# Point mutations in a nanobody against sarcolemmal membrane-associated protein

The target was sarcolemmal membrane-associated protein.

Target sequence: MPSALAAFSCRPNSHPFQERHVYLDEPVKIGRSVARCRPAQNNATFDCKVLSRNHALVWFDHKTGKFYLQDTKSSNGTFINSQRLSRGSEESPPCEVLSGDFIQFGVDVTENTRKVTHGCVVSTIKLFLPDGMEARRRSE

Starting nanobody, numbered sequentially along the chain: EVQLVESGGGLVQPGRSLTLSCAASGFTFSGNLSGWYRQAPGKQRELVAAIFPDGTRYADSVKGRFTISRDNAKNSIYLQMNSLRPEDTALYYCAAYVFELDGRYWGQGTQVTVSS

The predicted pose of the binder on its target:
């Protein structure tokens, strides 16, 4: 059975990362890299200090045909189109994500008043159904 | 300008083989999503086979009988269809999603008819 795909593209204002093509045959953890789990083209692990190790979860629900993103008690938050999903260190409800949405993990940290010292991950997400067709985009 | 040109369709007897070809211009298949879809009269279009950057995919109904491949030098994809059945009768489309252009492109389709 073909899996759904989430493609994460790095936006210009993001902490840099290589484009990711993540297959959603089961829910996928999004988080900061650790020694045993390194960034790769096929995972949502990022070398980004402002992400929590267990930051968020993304999945495709075969029953509804929809894609969901859920913050899993991250310290610095998860955002869909600039809207924060939950308070710090609180799990969000599952939130529908549409193809073309802007996803942000964490927030920029500035060590002085003029310069971002630790950038967050900001991505355009593209979503493809198991049949290879792109999922619904938001109108506008 | 993006173009996808299919060829290789036709009328064949059950149990025979056909090879479909799709040549692309204006983008490369390598690094993008591409594949073959089919639509029979009165039915919804369905996936047949696809090439993603990290591997291939097949509809359950064709697995073991059909093989998708890509030739990067010719910028073409192929669908080898073996052990054809009447149920494989459909208009077959080549398609690609091109990340740089943020768009999906379709060929005009090539008819495959499997009949005695």

All structures and outcomes reported here were predicted computationally, and none has been verified by measurement.

## 1. D54S

The CDR2 mutation D54S left predicted binding essentially unchanged. Aspartate had packed against target Y23 and hydrogen-bonded to it, whereas serine bonded to the backbone of target H21. Binder F99 also picked up target K126. The exchanges apparently balanced, and the starting design remained the parent.

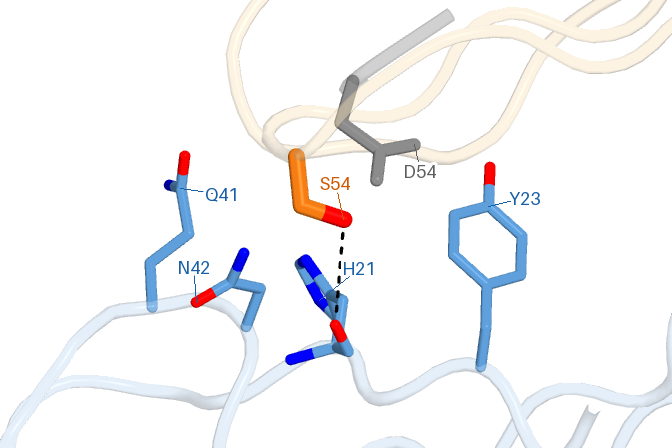
D54S, with the old side chain in gray, the new one in orange and target H21, Y23, Q41 and N42 in blue. Dashes in these pictures mark polar contacts in a single prediction; the text goes by what most predictions agree on, which may be fewer bonds.

## 2. F99Q

F99Q, in CDR3, caused a large predicted loss. Phenylalanine had rested on target strand residues A7, H21 and F128; with glutamine, the nanobody could not be placed reliably. A flexible, polar amide was probably a poor substitute for a ring on this largely nonpolar patch.

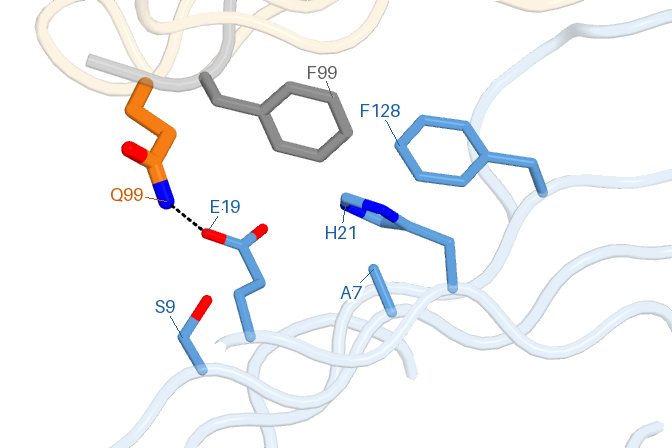
F99Q beside target A7, S9, E19, H21 and F128.

## 3. L33N

A large predicted loss followed L33N in CDR1. Leucine had lain against target L5 and F128, and the variant had no dependable binding orientation. Asparagine is similar in size but polar, and these two hydrophobic side chains would offer its amide no hydrogen-bond partner.

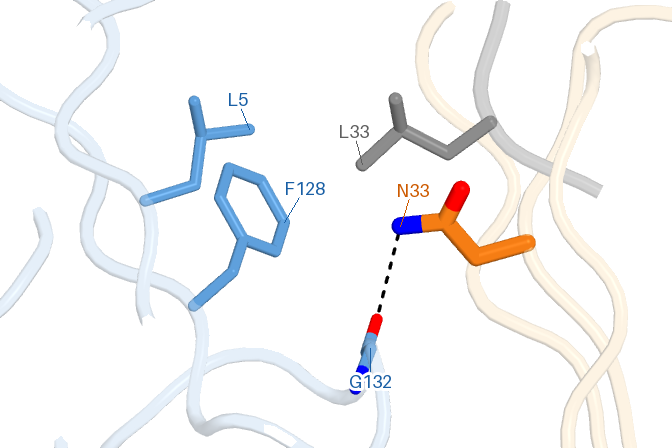
L33N with target L5, F128 and G132.

## 4. Y97K

The CDR3 mutation Y97K produced a large predicted loss. Tyrosine had packed against target F128, while the lysine design gave no well-defined complex. Removing the ring and bringing positive charge near target K126 and R137 may both have contributed.

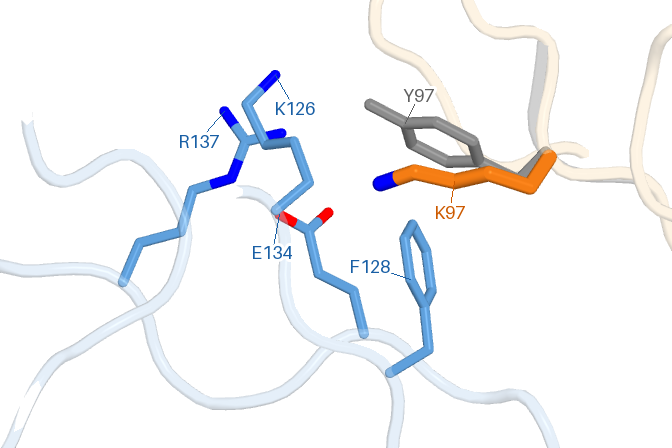
Y97K, superimposed on the parent's pose, with target K126, F128, E134 and R137.

## 5. G55D

G55D, in CDR2, gave a predicted gain and became the parent. Glycine had made no consistent contact, whereas aspartate lay against target Y23.

The neighboring binder residues rearranged. D54 released target Y23, F52 traded its packing on that ring for a backbone hydrogen bond to it and reached target H21, and L47 met target P2. The benefit may have come from this resettling of the loop as much as from the added side chain.

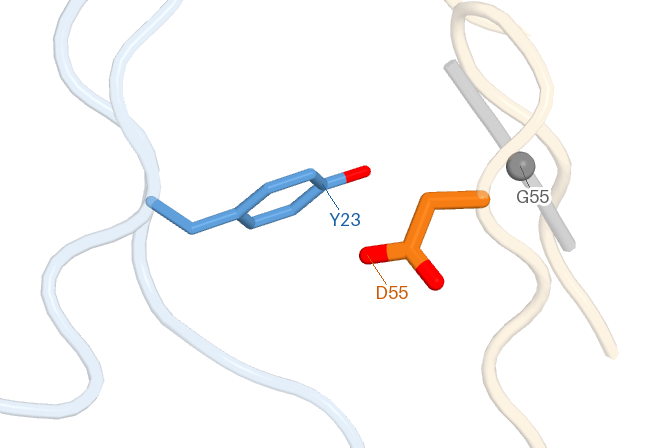
G55D next to target Y23.

## 6. P53G

Adding P53G in CDR2 yielded a predicted gain, and the mutation was carried forward with G55D. Proline had no persistent target contact in the parent, and glycine only grazed target H21.

Elsewhere, binder Y37 and D60 formed hydrogen bonds to the target backbone at G132 and M1, respectively. Binder F99 reached target K126, while the F52 backbone lost its bond to target Y23. Exchanging rigid proline for flexible glycine plausibly let the wider interface seat better.

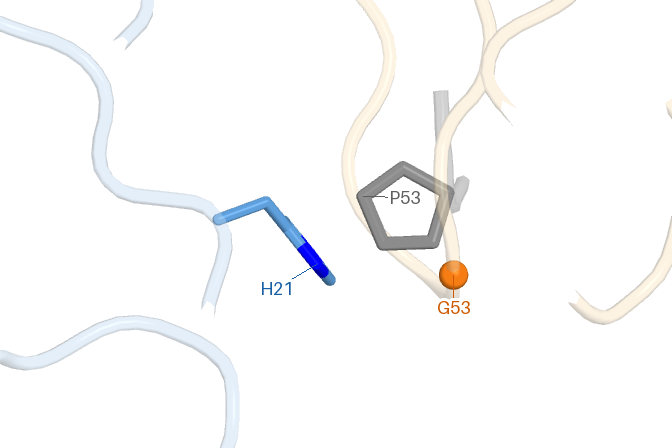
P53G next to target H21.

## 7. F99G

Removing the CDR3 side chain through F99G led to a large predicted loss. Its packing against target A7, K126 and F128 disappeared, and the nanobody shifted. Binder L33 moved from target L5 and F128 to H21. Together with F99Q, this suggested that the ring anchored the nanobody on the target's strands.

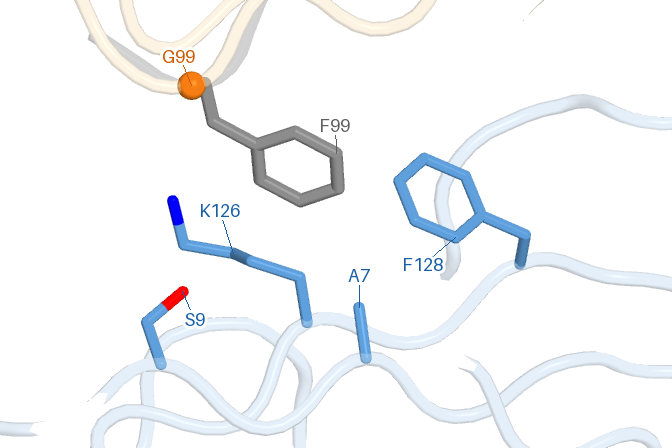
F99G with target A7, S9, K126 and F128.

## 8. G53T

G53T resulted in a predicted loss, so glycine was kept. Threonine only brushed target H21 and Q41, and binder Y37 lost its hydrogen bond to target G132. These small changes did not clearly explain the result. Since glycine outperformed both proline and threonine, this part of CDR2 may need backbone freedom.

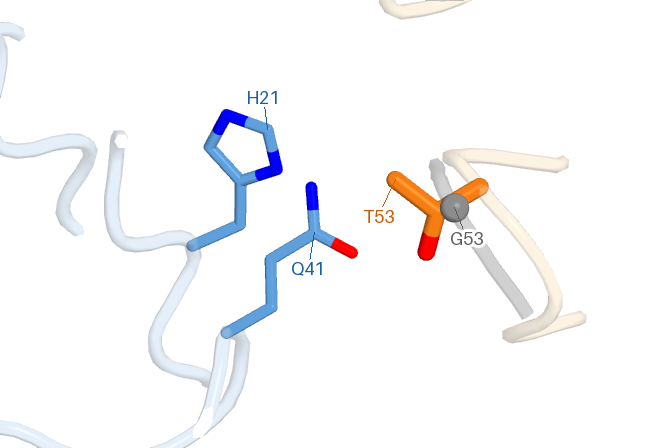
G53T near target H21 and Q41.

## 9. R57L

With R57L in CDR2, the predicted loss was large. In the parent, arginine lay along target Y23 and formed a salt bridge with target D25. The leucine design had no reliable placement, perhaps because a shorter, uncharged side chain could not pair with that carboxylate.

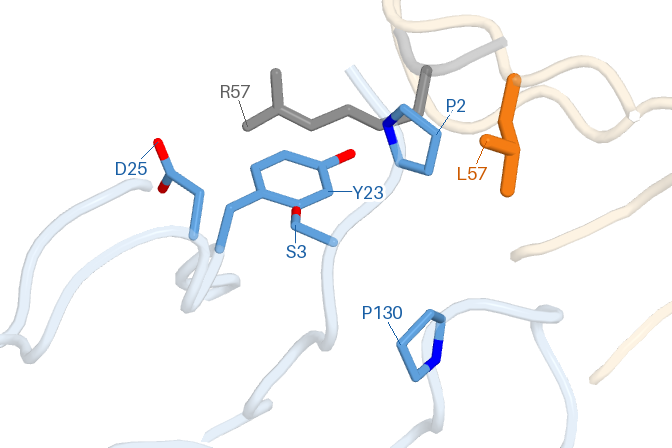
R57L with target P2, S3, Y23, D25 and P130.

## 10. D55L

The CDR2 mutation D55L incurred a large predicted loss. Leucine still touched target Y23 but lacked the hydrogen bond that aspartate made to target H21 in this parent. Binder Y37 also lost its bond to target G132. Packing alone seemed insufficient at position 55, where a small polar group may fit better.

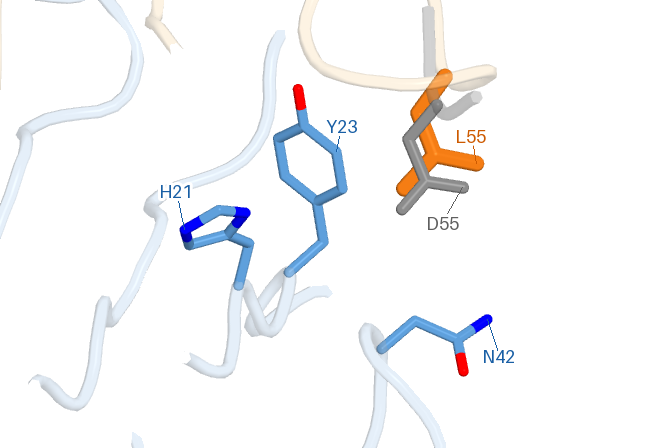
D55L beside target H21, Y23 and N42.

## 11. R57W

Placing an aromatic ring in CDR2 through R57W brought a large predicted loss. Arginine had engaged target Y23 and D25, but the tryptophan complex was too uncertain to interpret. As with leucine, hydrophobic surface apparently could not stand in for a long, positively charged side chain.

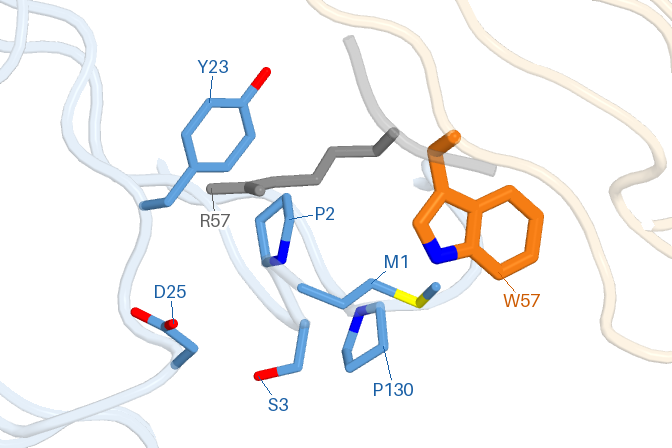
R57W with target M1, P2, S3, Y23, D25 and P130.

## 12. Y97R

The Y97R design showed a large predicted loss. The parent's CDR3 tyrosine both contacted target F128 and hydrogen-bonded to target K126, and no trustworthy arrangement emerged with arginine. Like lysine, it removed the ring and added a charge that target K126 and R137 might repel.

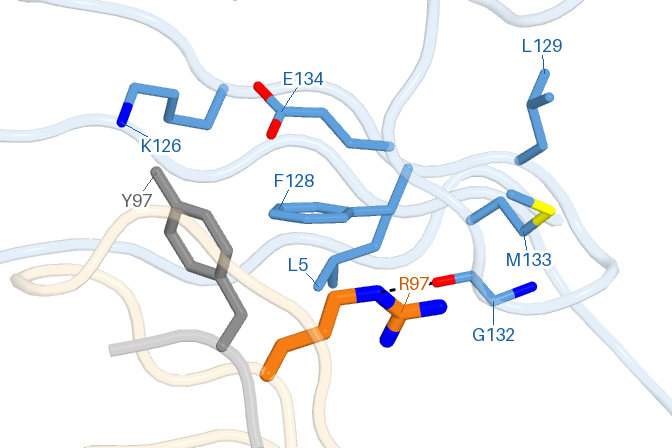
Y97R among target residues including L5, K126, F128 and E134.

## 13. D102N

Neutralizing a CDR3 charge with D102N caused a large predicted loss. Salt bridges to target K126 and R137 became hydrogen bonds, while binder Y37 lost its bond to target G132. The mutation also removed a close approach between like charges at target E134, but the two ion pairs appeared to be worth more than that relief.

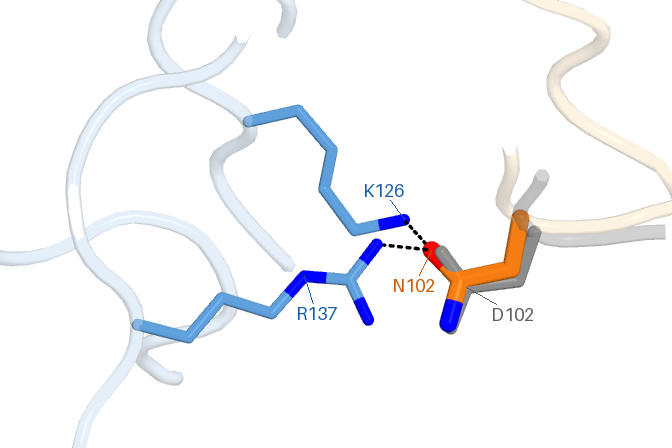
D102N with target K126 and R137.

## 14. F52T

A predicted gain came from F52T in CDR2, and this design became the parent. Phenylalanine had contacted target L5 and H21, bonding to the latter through its backbone. Threonine gave up L5, hydrogen-bonded to H21 and packed against target H21 and Y23.

Binder L33 and F99 also reached target H21. The smaller, hydroxyl-bearing side chain probably supplied a polar partner for the histidine while letting its neighbors close around it.

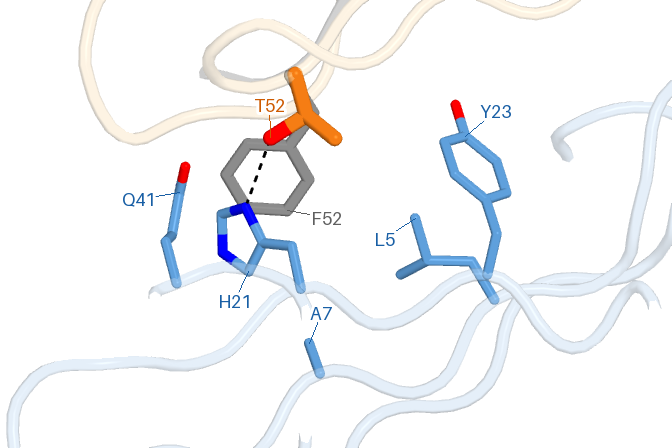
F52T with target L5, A7, H21, Y23 and Q41.

## 15. L33R

L33R, in CDR1, led to a large predicted loss. Arginine retained leucine's contacts with target L5 and F128 but not H21. Binder T52 lost both its bond to target H21 and its packing on target Y23, which a new bond from binder R57 to target S3 did not offset. Taken with L33N, the result pointed to a preference for a compact nonpolar residue.

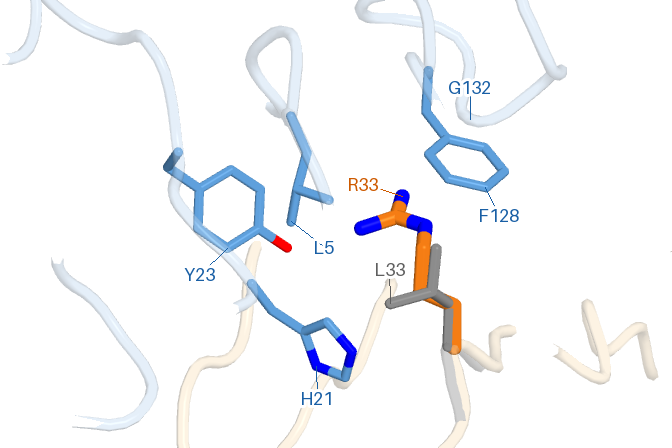
L33R with target L5, H21, Y23, F128 and G132.

## 16. Y97L

For Y97L in CDR3, the outcome was a large predicted loss. Leucine still met target F128 but could not reproduce tyrosine's hydrogen bonds to target K126 and R137. The nanobody moved, separating its L33 from target F128 and its L47 from target P2 and D131. Because neutral leucine also fared poorly, charge repulsion could not explain every loss here; the ring and hydroxyl together probably mattered.

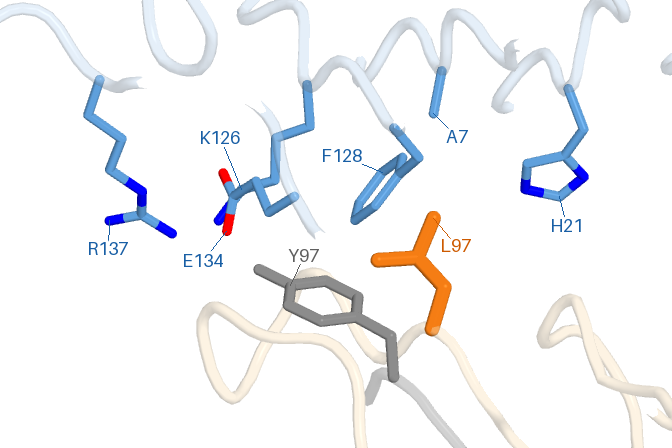
Y97L with target A7, H21, K126, F128, E134 and R137.

## Best design and target preferences

The best design combined F52T, P53G and G55D, all in CDR2, for a large predicted gain over the start.

Final sequence: EVQLVESGGGLVQPGRSLTLSCAASGFTFSGNLSGWYRQAPGKQRELVAAITGDDTRYADSVKGRFTISRDNAKNSIYLQMNSLRPEDTALYYCAAYVFELDGRYWGQGTQVTVSS

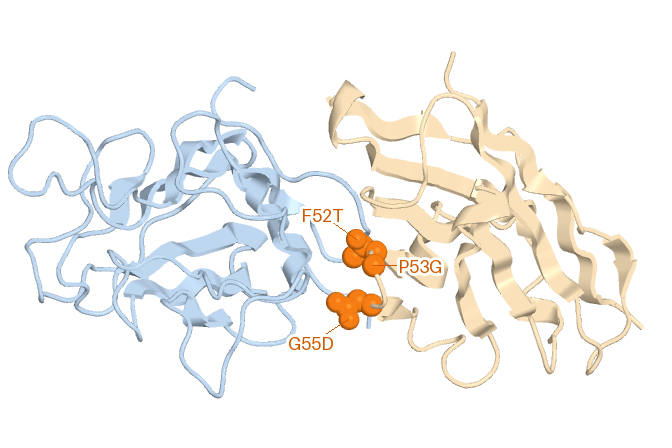
The whole final complex, with the target in pale blue, the nanobody in pale orange and the side chains that differ from the start as orange spheres.

The predictions favored nonpolar coverage of the target's strand surface at L5, A7, H21 and F128, supplied by a compact aliphatic residue at binder position 33 and an aromatic ring at 99. At the adjoining basic pair, target K126 and R137, they favored tyrosine at binder position 97 and a negative charge at 102.

Around target H21, Y23 and D25, the preferred CDR2 had a small hydrogen-bonding residue at 52, glycine at 53, aspartate at 55 and arginine at 57. Position 54 tolerated serine in the starting design. Binder Y37, L47, D60, R104 and W106 contacted the target's N-terminus or its D131–M133 loop segment, but their importance was not tested.

The models disfavored polar residues at binder positions 33 and 99, removal of the ring at 97 or 99, loss of charge at 57 or 102, leucine at 55 and conformationally restrictive residues at 53.